Minibinder variants against a nuclease

The target was a nuclease.

Target sequence: MEEAEIVRRMIKRLNSIPGVYCLRTHGGSFQQKGTPDVLGSAHGHFFAIEAKRSEKEKPKKAQQYNLKKFREAGGRTFVSWDPQAQEVVEWITSLSG

Starting binder sequence: MTKEEFYKEVKEIADKSLNEEIDGKEFEKMVEEIMEKYDLSIRMDYLLEFIAQAGQEKDEEIRRKAIKAGLALVKRDVLAGKWLKNGKDND

Modelled complex:
């Protein structure tokens, strides 16, 4: 499955959850910052997902650096190849307790 | 000083989008101008990018909720002094 399709399915699943909004980043009109593929907010918690086509694909060093900086700024990060975004859904569920 | 001005700028354009005083293209341009004006932290760049893209959302309920969620996070980061790339003393 292509990465773009995986991202689309993740967004569809996650946006169906009350209190959650996320969007696919396009890389922006000006930037090459290793932006994660998905940015979102879940119940006031900012999160990012770096999408991969399979578990064999690891984030590049630039992507890992940006994910690290995002975490240091208080954001939650994921690296995922799951079009159902199950790990993210489980985290979101844990926020409501 | 500058953090209060930054937040005021972001809030004013977010409010204009929420009140439908500007369209999504104009909103995105105004957010991008703010992003160019300050040397923002990586997280603040992502927050503003999120808000700008949210303003393009065609579903009005989603657009409003996403802009409000993003603005709340911007406010939190500004109050914590975590908005500039080289935020000396985070002021």
């Amino acid at each position: 499955m292509e990465e773009a399709e995986i991202v689309r399915r993740m967004i569809k699943r996650l946006n169906s959850i009350p209190g959650v909004y996320c969007l696919r980043t396009h890389g922006g009109s000006f930037q090459q910052k290793g932006t994660p593929d998905v940015l979102g907010s879940a119940h006031g918690h900012f999160f990012a997902i770096e999408a991969k086509r399979s578990e064999k694909e690891k984030p590049k060093k630039a992507q890992q650096y940006n994910l690290k900086k995002f975490r240091e700024a208080g954001g939650r990060t994921f690296v995922s190849w799951d079009p159902q975004a199950q790990e993210v859904v489980e985290w979101i569920t844990s926020l409501s307790g | 000083m500058t953090k209060e001005e930054f937040y005021k700028e972001v809030k004013e354009i977010a409010d204009k989008s929420l009140n439908e005083e500007i369209d999504g293209k104009e909103f995105e341009k105004m957010v991008e101008e703010i992003m160019e004006k300050y040397d923002l932290s990586i997280r603040m760049d992502y927050l503003l990018e999120f808000i700008a893209q949210a303003g393009q959302e065609k579903d009005e309920e989603i657009r409003r909720k996403a802009i409000k969620a993003g603005l709340a996070l911007v406010k939190r980061d500004v109050l914590a002094g975590k908005w500039l790339k080289n935020g000396k003393d985070n002021d």

All structures and outcomes described here were predicted by computation, and none was measured in an experiment.

The first design changed binder aspartate 45 to asparagine and phenylalanine 50 to isoleucine, both in helix 3. Asp45 had no consistent contact with the target, while Phe50 lay against target Tyr21, Leu23, Leu39, Gly40 and Phe46. It scored far below the starting binder, which remained the working design. The variant could not be placed reliably on the target. Removing an aromatic ring from this largely hydrophobic patch of strands was the likelier cause, although the edits were not separated.

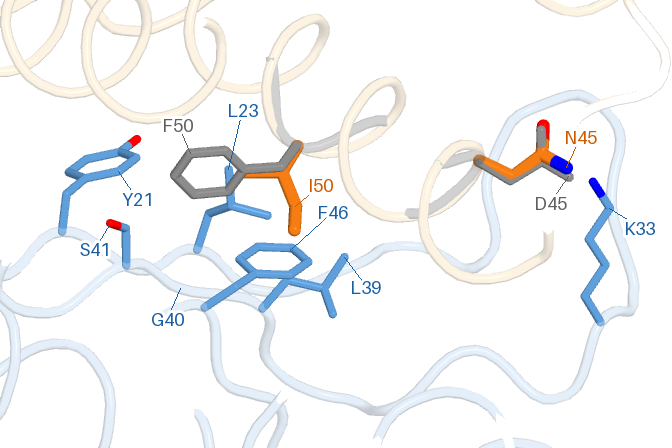
Binder phenylalanine 50 to isoleucine and aspartate 45 to asparagine, overlaid on the earlier pose, with old side chains gray, new ones orange and target residues, including Tyr21, Leu39 and Phe46, blue. Throughout, dashed lines are the polar contacts of just the one model drawn; the text goes by what most predictions agree on, which may be fewer bonds.

Binder isoleucine 62 to methionine altered a helix 4 residue that made no lasting contact with the target. This scored above the starting binder and became the working design. Met62 reached target Tyr21, probably because its longer, unbranched side chain could extend to the ring.

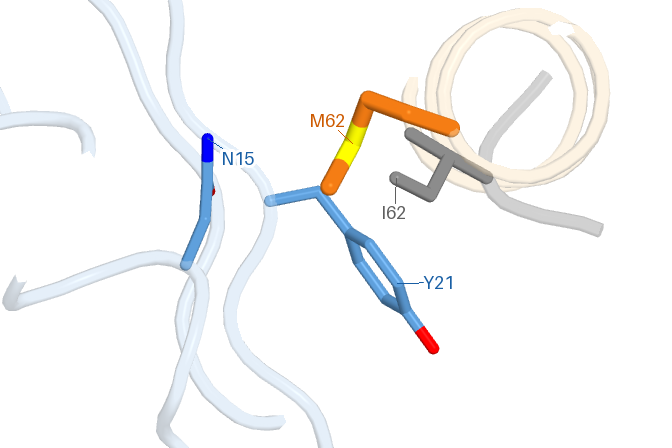
Binder isoleucine 62 to methionine, near target Asn15 and Tyr21.

Next came glutamine 53 to serine in binder helix 3. Gln53 touched target Thr25 and His26 and hydrogen-bonded to the latter. The design scored about level with the working design and was not kept. Ser53 touched target Leu23 instead, which may have offset the lost contacts.

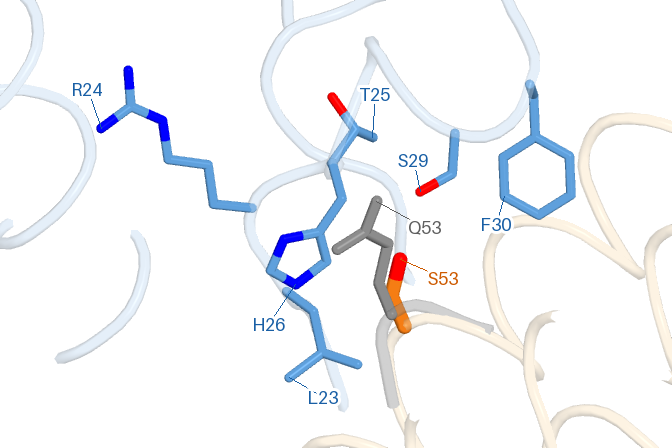
Binder glutamine 53 to serine, near target Leu23, Thr25 and His26.

Binder alanine 54 to threonine was paired with methionine 62 to glycine. Ala54 grazed target Leu23, and Met62 rested on target Tyr21. The pair scored below the working design and was dropped. Thr54 held no regular contact, Gly62 only brushed Tyr21, and binder Ala52 lost target Phe30. Removing the side chain at 62 plausibly cost useful packing and may have loosened the helix, but the threonine could also have contributed.

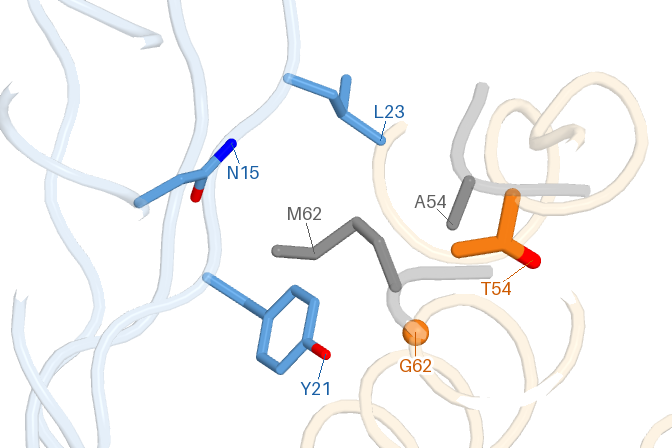
Binder methionine 62 to glycine and alanine 54 to threonine, near target Asn15, Tyr21 and Leu23.

Leucine 47 to tyrosine changed a binder helix 3 residue lying against target Phe46. The result was roughly a tie, so leucine stayed. Tyr47 met the same ring, while binder Arg43 lost it and gained a hydrogen bond to the backbone of target Ala73. The larger side chain seemed to rearrange contacts without net benefit.

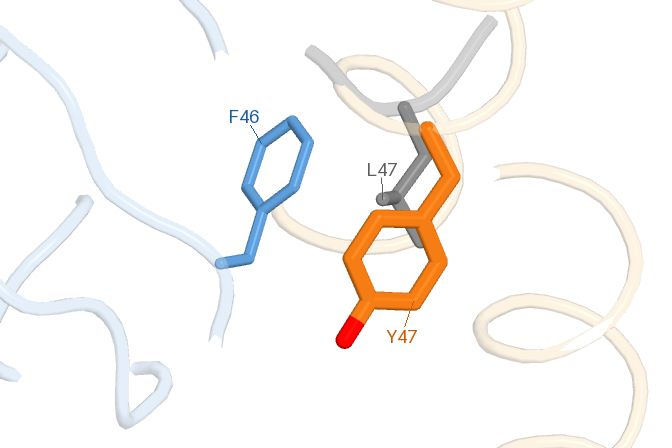
Binder leucine 47 to tyrosine, beside target Phe46.

In binder helix 4, lysine 65 to tyrosine replaced a side chain that leaned on target Tyr21. It scored below the working design and was set aside. Tyr65 touched target Gly19 and Tyr21 and hydrogen-bonded to the Gly19 backbone. Binder Ala66 also reached Tyr21, but binder Met35 lost target Phe30. That loss may have outweighed the gains, though the contacts gave no clear explanation.

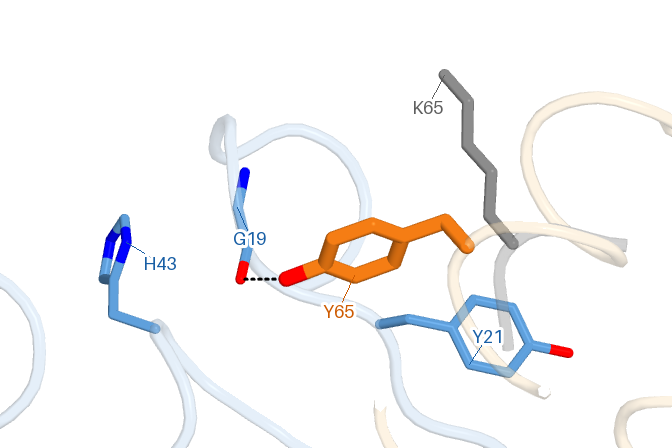
Binder lysine 65 to tyrosine, near target Gly19, Tyr21 and His43.

Another design combined binder tyrosine 46 to phenylalanine with phenylalanine 50 to leucine. Tyr46, in helix 3, sat among target Thr35, Pro36, Leu39, Phe46 and Phe70, and Phe50 covered the neighbouring strand patch. The combination scored far below the working design and was discarded. No dependable binding arrangement was predicted. Either the missing hydroxyl at 46 or the missing ring at 50 could have been responsible.

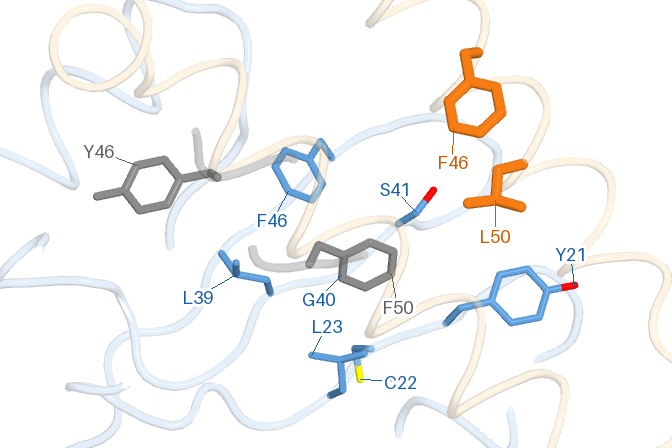
Binder tyrosine 46 to phenylalanine and phenylalanine 50 to leucine, overlaid on the earlier pose near target Tyr21, Leu23, Leu39 and Phe46.

Binder aspartate 45 to serine removed a charge that had no regular partner on the target. It scored on a par with the working design and was not adopted. Ser45 likewise found no partner, and binder Glu49 lost its contact with target Leu39. Position 45 appeared to contribute little here.

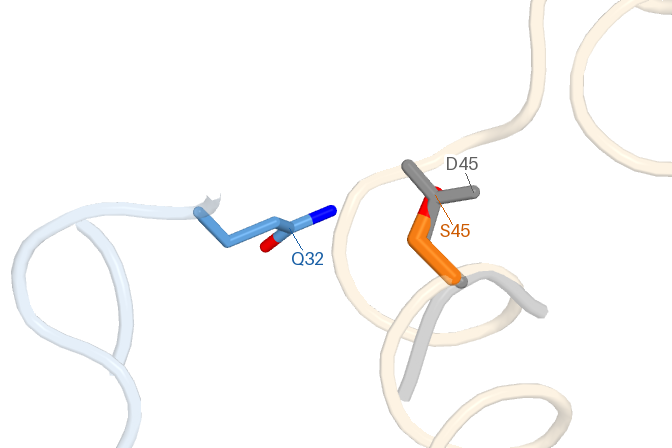
Binder aspartate 45 to serine, near target Gln32.

The binder edits aspartate 45 to proline, glutamate 49 to alanine and methionine 62 to tyrosine were made together. Asp45 was unengaged and Met62 touched target Tyr21. Glu49, in helix 3, contacted target Phe30, Thr35 and Leu39, with a hydrogen bond to Thr35. This scored about the same as the working design, which was retained. Pro45 stayed unengaged and Ala49 kept only Phe30. Tyr62 met target Asn15 and Tyr21 and hydrogen-bonded to Asn15 and the backbone of target Cys22, while binder Gln53 gained a bond to the backbone of target His26. Gains at 62 may have balanced costs at the other positions.

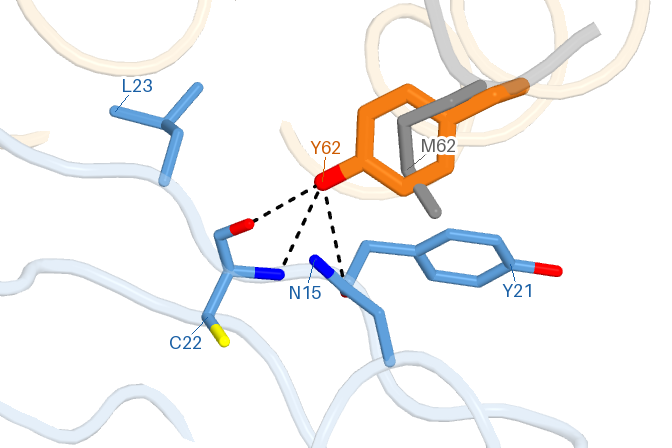
Binder methionine 62 to tyrosine, near target Asn15, Tyr21 and Cys22.

In binder helix 2, glutamate 28 to leucine changed a residue resting on target Phe30. The design scored level with the working design and was not carried forward. Leu28 kept that contact, and binder Gln53 lost target His26. A more hydrophobic neighbour for the Phe30 loop apparently offered no net advantage.

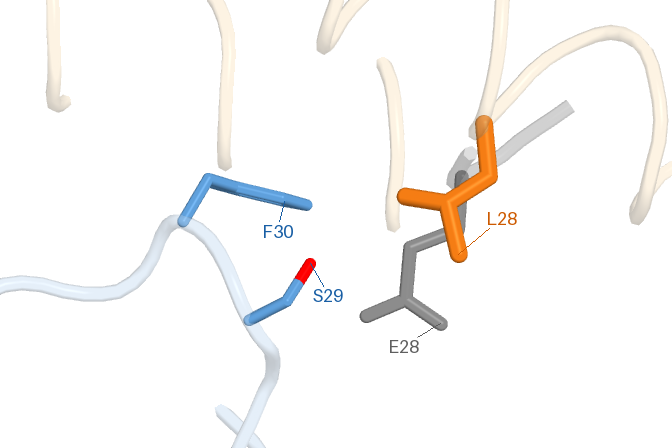
Binder glutamate 28 to leucine, near target Ser29 and Phe30.

Binder glutamate 49 to lysine reversed the charge beside target Phe30, Thr35 and Leu39. It scored about even with the working design, and glutamate stayed. Lys49 retained only Phe30. Binder Glu32 and Met35 lost that ring, and binder Tyr46 lost target Thr35. The thinner contacts did not explain the unchanged outcome, but they suggested that the hydrogen bond to Thr35 was dispensable.

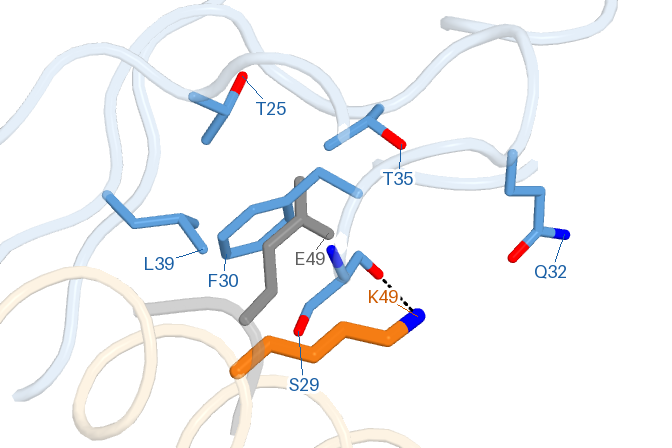
Binder glutamate 49 to lysine, near target Phe30, Thr35 and Leu39.

The next design carried binder leucine 47 to glutamine, phenylalanine 50 to isoleucine and leucine 73 to phenylalanine. All the old residues touched target Phe46, with Phe50 spanning the strand patch and Leu73, in helix 4, also meeting target Gly44. It scored far below the working design and was dropped. Its position on the target was uncertain. Disturbed hydrophobic packing around target Phe46 was a likely cause, with no single edit isolated.

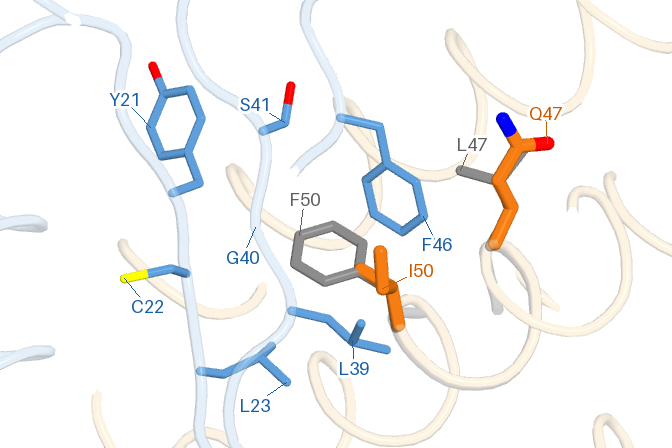
Binder phenylalanine 50 to isoleucine and leucine 47 to glutamine, overlaid on the earlier pose near target Tyr21, Leu39 and Phe46.

Binder glutamate 49 to glutamine was combined with glutamine 56 to lysine, also in helix 3. Glu49 touched target Phe30, Thr35 and Leu39, whereas Gln56 had no persistent contact. The pair scored above the working design, and both edits were carried forward. Gln49 touched only Phe30, and Lys56 remained unengaged, so the contacts did not account for the gain. A less negative binder surface may have helped, although lysine at 49 alone had not.

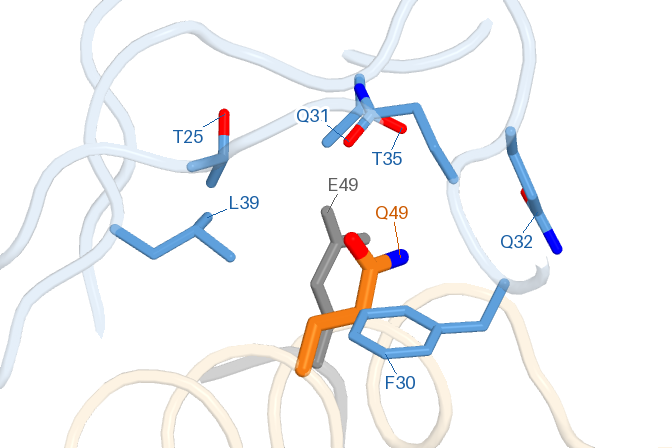
Binder glutamate 49 to glutamine, near target Phe30, Thr35 and Leu39.

Glutamate 32 to methionine changed a binder helix 2 residue that hydrogen-bonded to target Ser29 and lay against target Phe30. Scoring much like the working design, it was not kept. Met32 held Phe30 without the hydrogen bond, perhaps trading a polar interaction for a comparable nonpolar one.

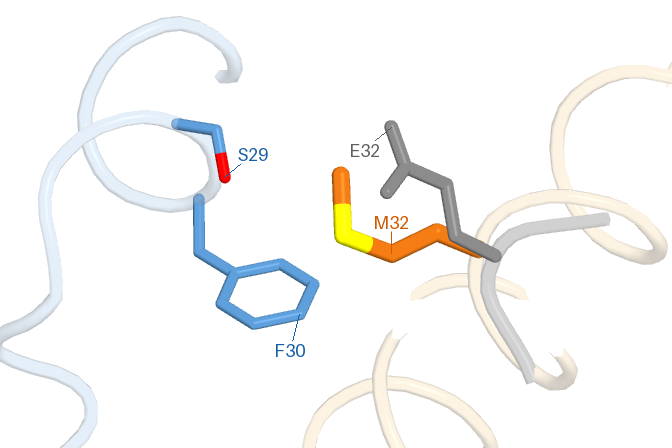
Binder glutamate 32 to methionine, near target Ser29 and Phe30.

Binder phenylalanine 50 to valine was tried alone, replacing the ring that covered target Tyr21, Leu23, Leu39, Gly40 and Phe46. The design scored far below the working design and was discarded. The prediction gave no trustworthy placement. This isolated position 50, where a short, branched side chain probably could not span the patch.

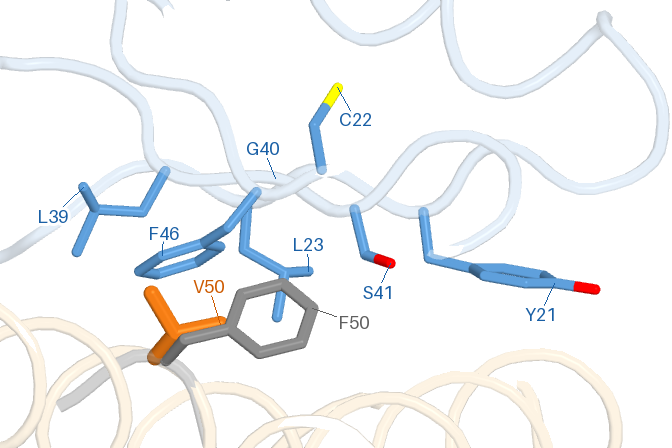
Binder phenylalanine 50 to valine, overlaid on the earlier pose near target Tyr21, Leu23, Leu39 and Phe46.

Binder arginine 43 to glutamate, tyrosine 46 to isoleucine and leucine 73 to phenylalanine came together. Arg43, in helix 3, touched target Phe46 and Ala73; Tyr46 touched target Thr35, Pro36, Leu39, Phe46 and Phe70; and Leu73 touched target Gly44 and Phe46. The set scored far below the working design, and none was kept. Glu43 met target Lys69 and Ala73, Ile46 retained only Leu39 and Phe70, and Phe73 added target Ser41 and His45. Lost coverage of target Phe46 and the Thr35 loop by helix 3 may explain the fall, but the edits could not be judged separately.

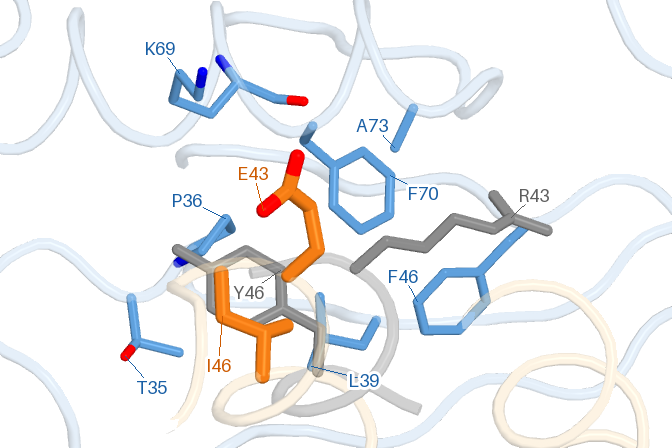
Binder tyrosine 46 to isoleucine and arginine 43 to glutamate, near target Thr35, Pro36, Phe46, Phe70 and Ala73.

Binder phenylalanine 50 to methionine put a flexible chain in place of the ring on the target's strand patch. This scored far below the working design, so phenylalanine stayed. Met50 reached target Leu23, Leu39, Gly40 and Phe46 but not Tyr21, and binder Glu57 and Met62 lost target Leu23. Hydrophobicity alone seemed insufficient without the breadth and rigidity of the ring.

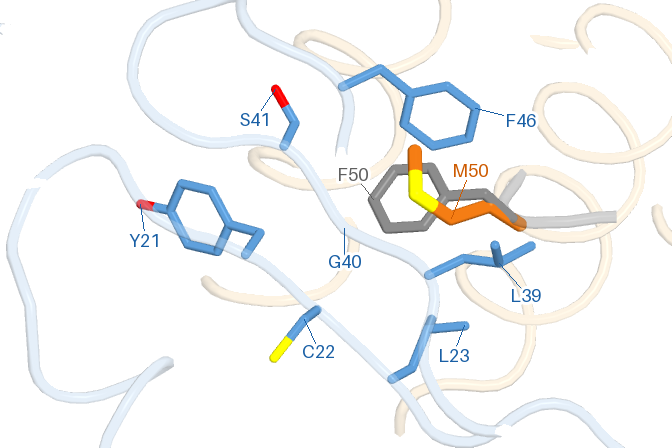
Binder phenylalanine 50 to methionine, near target Tyr21, Leu23, Leu39 and Phe46.

A further design joined binder glutamine 53 to serine, methionine 62 to leucine and aspartate 91 to asparagine. Gln53 now touched target Leu23, Met62 touched target Tyr21 and Leu23, and the terminal Asp91 had no stable contact. It scored above the working design and replaced it. Ser53 and Leu62 kept the same partners, Asn91 found none, and binder Glu32 lost target Phe30. Since serine alone had earlier made no difference, a snugger fit by leucine or the removal of a negative charge was plausible, but neither was isolated.

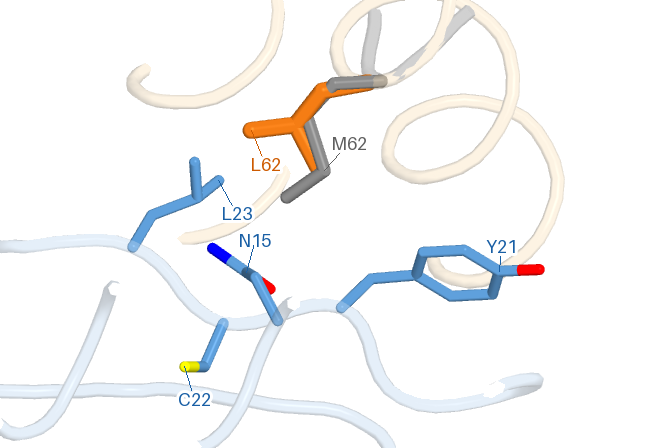
Binder methionine 62 to leucine, near target Tyr21 and Leu23.

Serine 41 to asparagine changed a binder loop residue with no sustained target contact. The design scored above the working design, and the edit was kept. Asn41 did not engage the target either, but binder Glu32 regained target Phe30. The effect was presumably indirect, perhaps through the loop that positions helices 2 and 3.

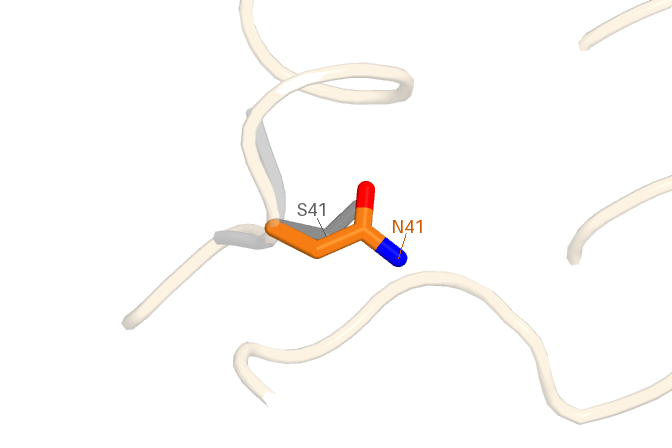
Binder serine 41 to asparagine, with no target residue near enough to show.

This last working design was the best overall and scored far above the start, with a confidently predicted interface. Its net edits were serine 41 to asparagine, glutamate 49 to glutamine, glutamine 53 to serine, glutamine 56 to lysine, isoleucine 62 to leucine and aspartate 91 to asparagine.

Final binder sequence: MTKEEFYKEVKEIADKSLNEEIDGKEFEKMVEEIMEKYDLNIRMDYLLQFIASAGKEKDEELRRKAIKAGLALVKRDVLAGKWLKNGKDNN

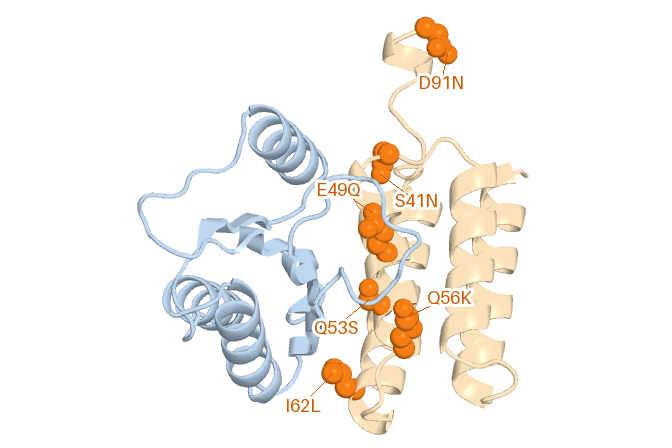
The final complex, with the target pale blue, the binder pale orange and side chains that differ from the start as orange spheres.

The predictions favored a binder built around aromatic side chains on helix 3. The clearest preference was for Phe50 over target Tyr21, Leu23, Leu39, Gly40 and Phe46. Beside it, binder Tyr46 linked the target's Thr35 loop to Phe70, although it was only ever replaced alongside other edits. Binder Arg43, Leu47 and Leu73 completed the packing around target Phe46, and the unedited binder Arg76 hydrogen-bonded to the backbone of target Gly44. At binder position 62, the favored designs had a side chain that reached target Tyr21, such as leucine or methionine.

Binder positions 28, 32 and 49, around target Phe30, tolerated varied side chains, as did 45 and 53. In the final model, binder Gln49 hydrogen-bonded to target Thr35 and binder Asp45 formed a salt bridge with target Lys33. Away from the interface, asparagine was favored at binder position 41. The predictions argued against nonaromatic residues at binder position 50 and tyrosine at 65 and, less certainly, against glycine at 62 or changing several residues around target Phe46 at once.